A binder for this site has to satisfy two kinds of chemistry at once. Nonpolar side chains lie exposed along the target's helices and strands, while a neighboring loop carries acidic groups that are costly to bury without a partner. The target is a DUF4189 domain-containing protein from Mycobacterium arosiense, and the binder is a helical minibinder of 94 residues.

Target sequence: MLAGLGALIVAVPGLASAQPRYVGVVIGYGAAGLPQATSSVGASAQEASQGALLKCHERLATCALAATSTQCIGVAIGFGTKWMDAEGPDRRSAEANARARLAEMASDMSSDIPELPPVISSSCASD

Starting binder: SEAEKKIAELQKQILATLDKIIALNAELNAENEKILKEAAEALAKVSPGDKKARRKIKKKAMKRLDKAFEKYFKEANKLMAKIRKLFKQIEALQ

Structure prediction before any mutation:
Amino acid sequence: MLAGLGALIVAVPGLASAQPRYVGVVIGYGAAGLPQATSSVGASAQEASQGALLKCHERLATCALAATSTQCIGVAIGFGTKWMDAEGPDRRSAEANARARLAEMASDMSSDIPELPPVISSSCASD
Amino acid sequence: SEAEKKIAELQKQILATLDKIIALNAELNAENEKILKEAAEALAKVSPGDKKARRKIKKKAMKRLDKAFEKYFKEANKLMAKIRKLFKQIEALQ
């Protein structure tokens, strides 16, 4: 299957992880209107951002870059179509940080918007 | 070859167009940061127990975030349509 990008960024097998790695995370909306996270790793923040945007647009519409990091990015999706992202040194920290940011935004709002359990995910530069 | 040179030019245009989307996204992120900062400042001026006032401030912020997102998506989708056309041109040369 052609990836849809004529100049694919191909990770070189066997290279040590001495070169910097960035993860980019993009939020897109599917047919049901629910947000979904897509990610890509690259040698720079720009490369990771470009890859994540292309991946998102292959399957989703209305894609927006949420963040880039040399570590991990957590994404918390909840209360309607809202989401928050956060960086952390590992998956657990990034996810906990994103959950906390979403909870702070959602506090005092529970009577206005039906409460659903948040969907939590994370993506790391090491991925 | 002549086809290889054309493909390279189309790839360059794709990357340049992606950079425009990244720049629009940076504008969106700056606007979102401003909205959240203003909301935080407004929340600091009301009692933590005043749930009605706090809810009103948060709802206003959420509406502003939605509007900023809509503006970004209109522009970004136009640029993505251009990228899809460029990929089709590359496909035709292979």

Every structure and every verdict on binding here comes from a computer prediction, with nothing measured. Each candidate is compared with the parent, the best design up to that point, and all mutations are in the binder.

The first candidate combines K51R and M80F, both in the second helix. Lys51 only grazes the target's Asp108, and Met80 rests against the target's His57. The predicted effect on binding is a large improvement. Arg51 remains peripheral, whereas Phe80 keeps His57 and also reaches the target's Cys63. A flat ring plausibly fills this space better than a flexible chain, although this pair cannot divide the credit. Both mutations pass into the parent.

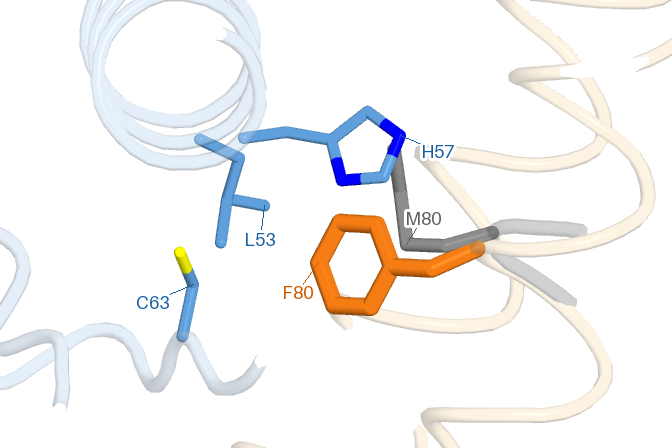
M80F beside the target's Leu53, His57 and Cys63, with the old side chain gray, the new one orange and target residues blue. The close-ups each come from a single predicted structure, whose polar contacts are dashed; the text counts only contacts that most of the models share.

Next come R54Q and K58L. Arg54 and Lys58 both form salt bridges with the target's Asp108, and Lys58 also hydrogen-bonds to the target's Ser107 and the backbone of Glu104. With these mutations, predicted affinity falls sharply. No reliable binding geometry emerges, so new contacts cannot be read. Removing two positive charges probably leaves the acidic loop short of partners.

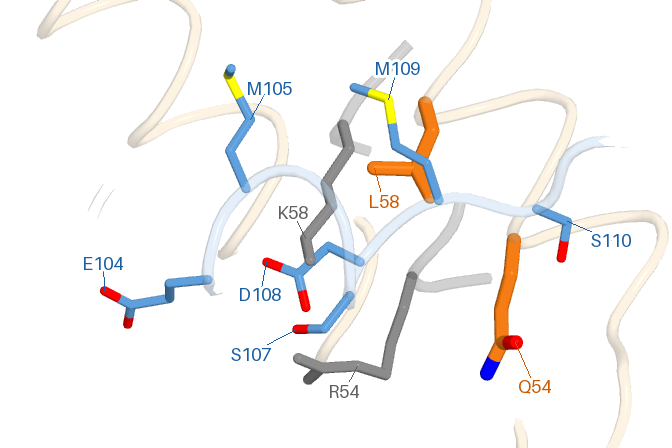
K58L and R54Q near the target's Glu104, Ser107, Asp108 and Met109.

K59E is paired with F80A. Lys59 lies against the target's Met109 and forms a salt bridge with its Asp112, while Phe80 contacts the target's His57 and Cys63. The modelled interaction is severely undermined. Glu59 keeps Met109 but loses the salt bridge, and Ala80 scarcely reaches His57. Charge repulsion and an emptied space could both contribute.

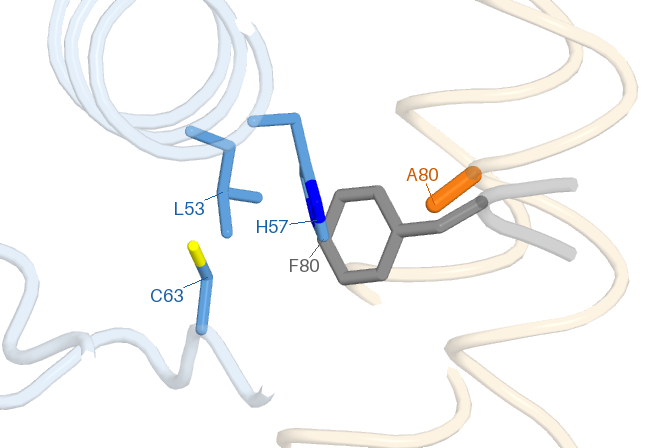
F80A with the target's Leu53, His57 and Cys63.

The following candidate carries D19N and L65M. Asp19, in the first helix, hydrogen-bonds to the target's Gln46 and Gln50, while the binder's Leu65 has no consistent contact. Binding is predicted to improve. Asn19 keeps the hydrogen bonds and sits closer against Gln46, and Met65 brushes the target's Met105. A neutral amide may be cheaper to bury beside glutamines than a carboxylate, but neither mutation is tested alone. Both are carried forward.

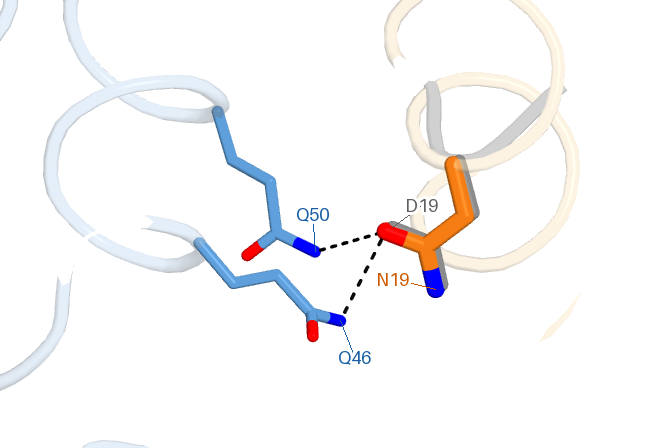
D19N with the target's Gln46 and Gln50.

F73W and R84M alter the second helix. Phe73 covers the target's Tyr29, Thr62 and Ala64, and Arg84 hydrogen-bonds to the target's His57. Introducing the pair lowers predicted affinity. Of those partners, Trp73 keeps only Thr62, and the binder's Met84 touches His57 without the hydrogen bond. The binder's Phe69 also leaves the target's Trp83. Either a poorly seated ring or the missing bond could be responsible.

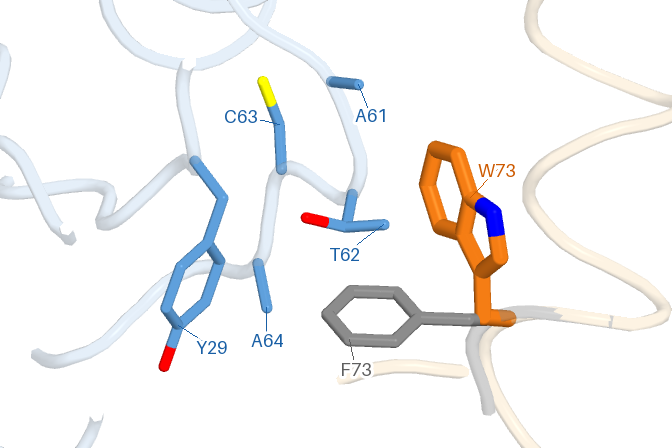
F73W among the target's Tyr29, Thr62 and Ala64.

F73Y adds just a hydroxyl to that same ring over the target's Tyr29, Thr62 and Ala64. Following this mutation, the modelled complex is about equally stable. Tyr73 also keeps only Thr62, and Phe69 again leaves the target's Trp83, so those losses alone probably do not explain the previous result. The parent keeps Phe73.

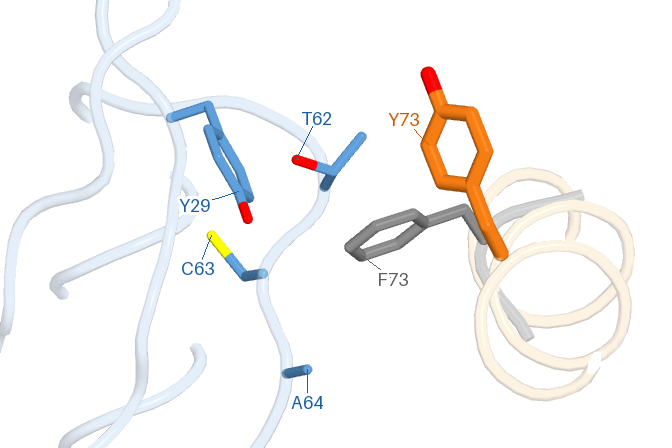
F73Y with the target's Tyr29, Thr62 and Ala64.

Another candidate joins I22A to F80W. Ile22 lies against the target's Ser49 and Leu53, and in this parent Phe80 touches the target's Leu53, His57 and Cys63. The computed effect is a large reduction in binding. Ala22 loses steady contact, while Trp80 gains a hydrogen bond to His57 but gives up Cys63. The binder's Leu18 and Ile21 also slip off Leu53, suggesting that the nonpolar cluster loosens.

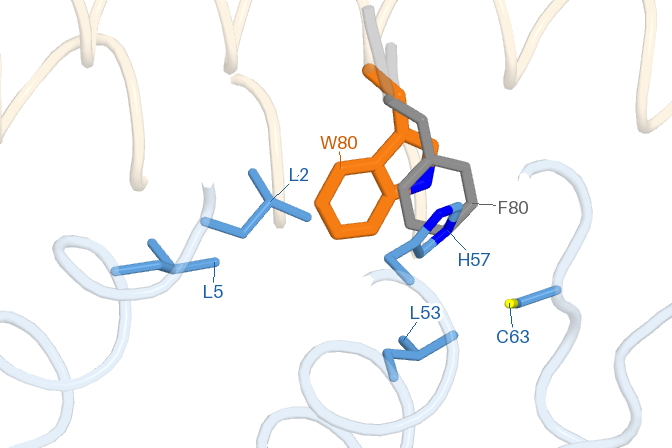
F80W with the target's Leu53, His57 and Cys63.

F80M alone returns the starting residue to the position facing the target's Leu53, His57 and Cys63. In this case, affinity is expected to decrease. Met80 holds only His57, and again Leu18 and Ile21 lose the target's Leu53. This isolates a contribution from Phe80, whose ring seems to help seat its neighbors as well.

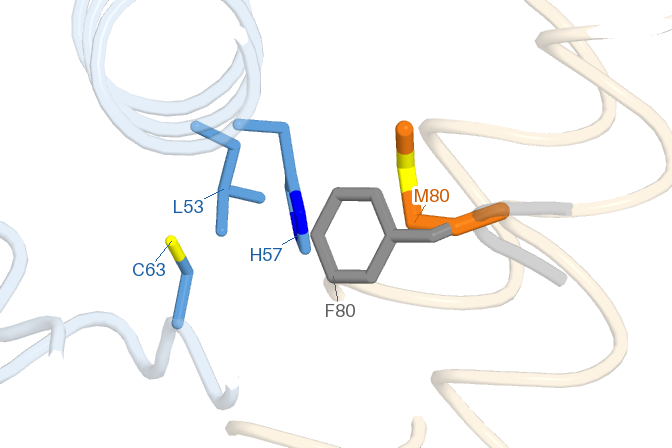
F80M beside the target's Leu53, His57 and Cys63.

F73W and F80M together replace the ring over the target's Tyr29, Thr62 and Ala64 and the ring beside its His57 and Cys63. The predicted interaction is strongly undermined. Trp73 retains only Thr62, and Met80 only His57. The drop exceeds that for F80M alone, implying that tryptophan at 73 has its own cost, perhaps through bulk.

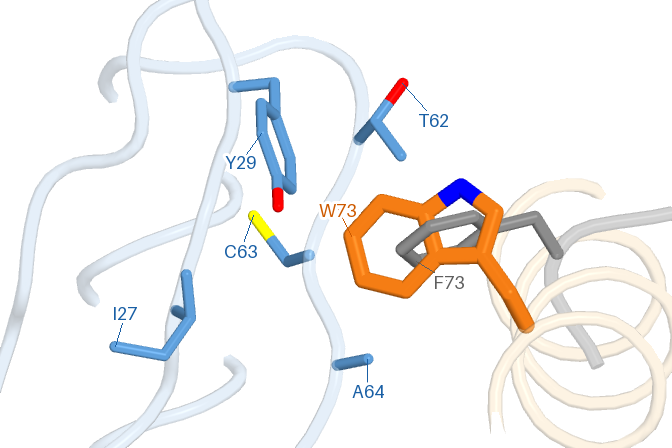
F73W with the target's Tyr29, Thr62 and Ala64.

L15A comes with K58P. Leu15 touches the target's Leu8, while Lys58 makes salt bridges with the target's Glu104 and Asp108 and hydrogen-bonds to its Ser107. Predicted binding is greatly impaired, and the binder cannot be placed with confidence. Proline removes the charge and tends to disrupt helices, a likely cause, though L15A may contribute.

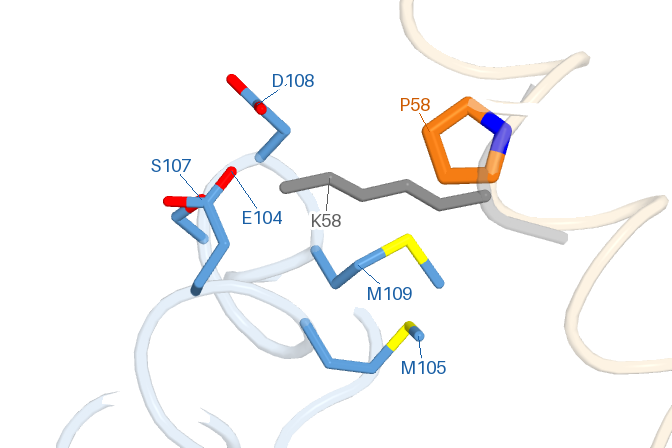
K58P, laid onto the parent's pose, near the target's Glu104, Ser107 and Asp108.

F80Y puts a hydroxyl on the ring that meets the target's Leu53, His57 and Cys63. Introducing it decreases computed affinity. Tyr80 keeps only His57, and the binder's Ile21 loses Leu53. The site apparently has little room for an extra polar group, although the same change is tolerated at 73.

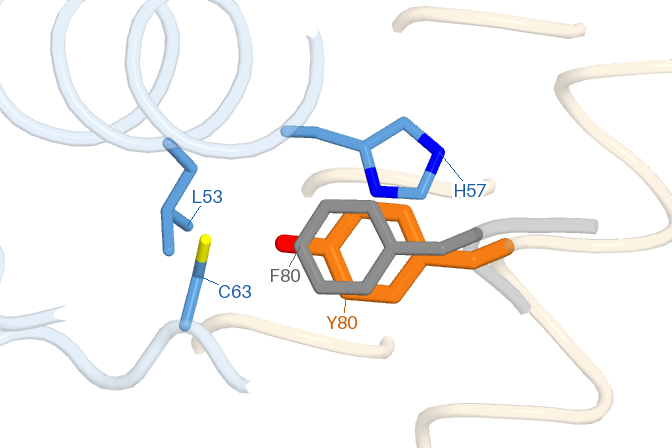
F80Y with the target's Leu53, His57 and Cys63.

R54D reverses the charge of a residue that lies against the target's Asp108 and forms a salt bridge with it. The complex is predicted to be far less stable, with no dependable arrangement of the chains. Since this mutation stands alone, position 54 matters in its own right, most likely because an acid there repels the acidic loop.

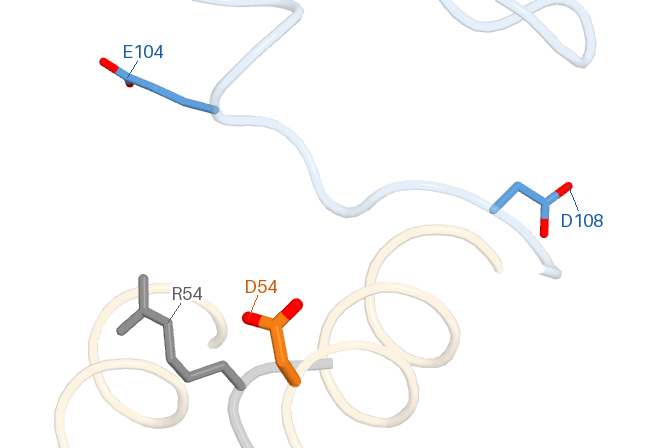
R54D near the target's Glu104 and Asp108.

F80L and R84Y change two neighbors of the target's His57. Phe80 also touches the target's Leu53 and Cys63, and Arg84 supplies a hydrogen bond to the histidine. The predicted effect is a large loss of binding. The docking is too uncertain to show new contacts, but giving up both the flat ring and the arginine may leave His57 poorly held.

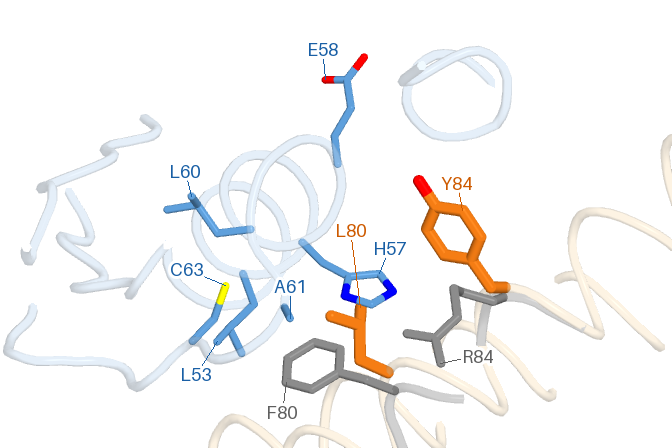
F80L and R84Y, laid onto the parent's pose, around the target's Leu53, His57 and Cys63.

N25S shortens a residue in the first helix that touches the target's Ala64 and Leu65 and hydrogen-bonds to the backbone of that leucine. With this mutation, predicted affinity increases. Ser25 keeps the hydrogen bond, the binder's Ile22 now reaches the same leucine, and the binder's Asn29 gains a bond to the backbone of the target's Ala66. The smaller side chain probably lets the helix settle closer to the strand. This candidate becomes the parent.

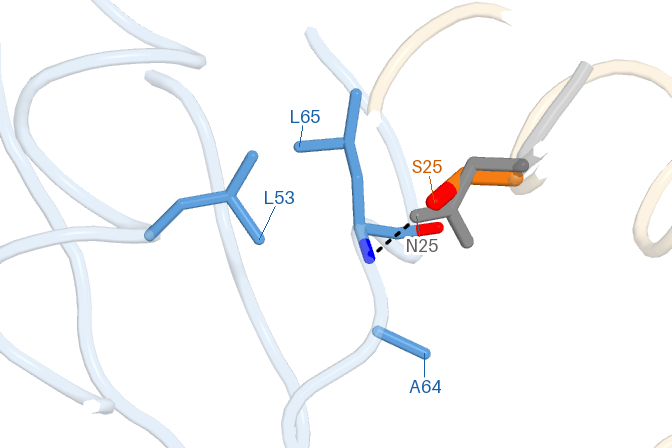
N25S with the target's Leu53, Ala64 and Leu65.

M62F replaces a methionine nestled among the target's Phe79, Lys82, Met105 and Met109. The modelled interaction is essentially undisturbed. Phe62 keeps all these partners, and the binder's Leu36 gains Met105 while Lys58 loses its salt bridge to the target's Glu104. The patch seems to accept either large nonpolar side chain, and Met62 stays.

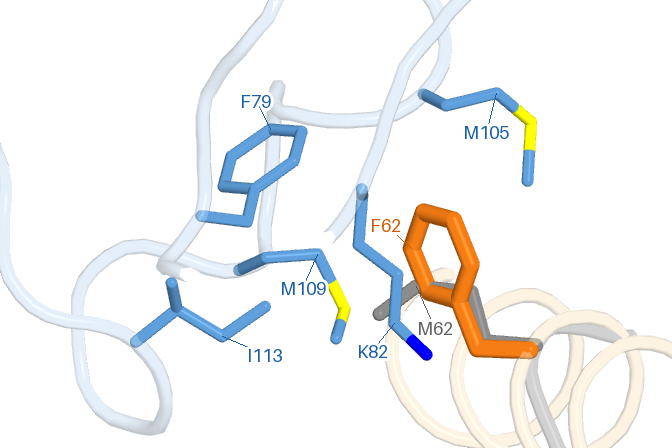
M62F among the target's Phe79, Lys82, Met105 and Met109.

L28F is combined with F80M. Leu28 lightly touches the target's Ala64, and Phe80 here contacts the target's His57 and Cys63. Binding is predicted to be greatly impaired. Phe28 finds no lasting partner, and Met80 loses Cys63. F80M was already costly in an earlier parent, and the contacts do not explain what Phe28 adds to that.

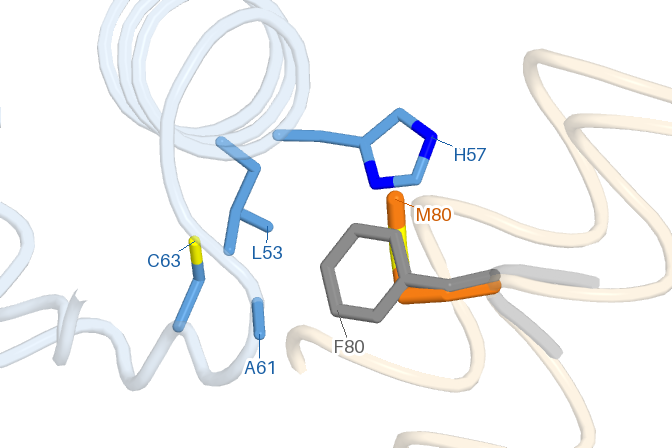
F80M with the target's Leu53, His57 and Cys63.

M62F also appears with F73H. Met62 sits in the patch around the target's Phe79 and Met105, and Phe73 touches the target's Tyr29 and Thr62. Introducing both leaves predicted affinity about unchanged. Phe62 preserves its contacts, while His73 keeps only Thr62 and Arg84 loses its hydrogen bond to the target's His57. Position 73 thus appears to tolerate a smaller, more polar ring. Neither mutation is kept.

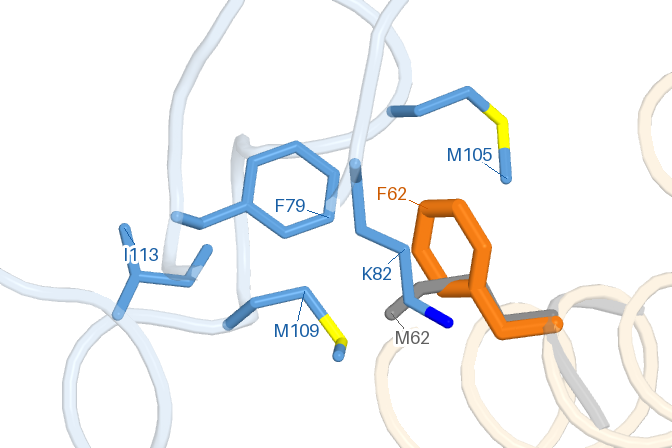
M62F with the target's Phe79, Lys82, Met105 and Met109.

The best design overall is the N25S candidate, which also carries D19N, K51R, L65M and M80F. It has a confidently modelled interface and is predicted to bind far better than the starting binder.

Final binder: SEAEKKIAELQKQILATLNKIIALSAELNAENEKILKEAAEALAKVSPGDRKARRKIKKKAMKRMDKAFEKYFKEANKLFAKIRKLFKQIEALQ

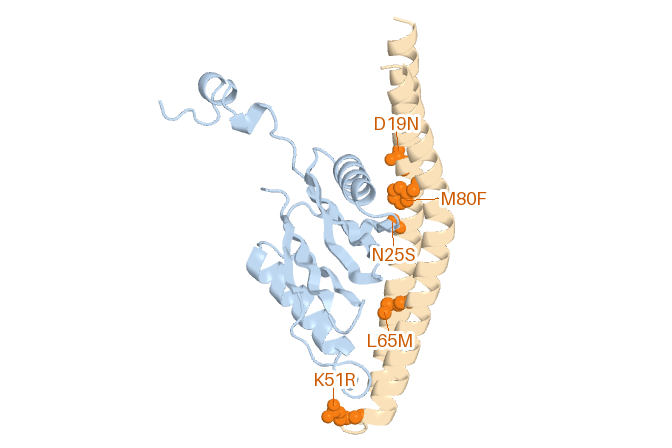
The whole final complex, with the target pale blue, the binder pale orange and side chains that differ from the start as orange spheres.

For this target, the predictions favor positive charge facing the acidic stretch around its Glu104, Asp108 and Asp112. The binder supplies this through Arg54, Arg55, Lys58 and Lys59, with the most direct evidence at 54. Against the target's His57 and Cys63 they favor phenylalanine at binder position 80, with Arg84 alongside and the binder's Leu18, Ile21 and Ile22 covering the target's Leu53. They also favor a small hydrogen-bonding residue at 25, next to the target's strand backbone, and are compatible with a neutral amide at 19.

There is more freedom at binder position 62, which takes methionine or phenylalanine, and at 73, which takes phenylalanine, tyrosine or apparently histidine. The predictions argue against acids facing the acidic loop, loss of the lysine at 58, tryptophan at 73, and any of the tested replacements for Phe80.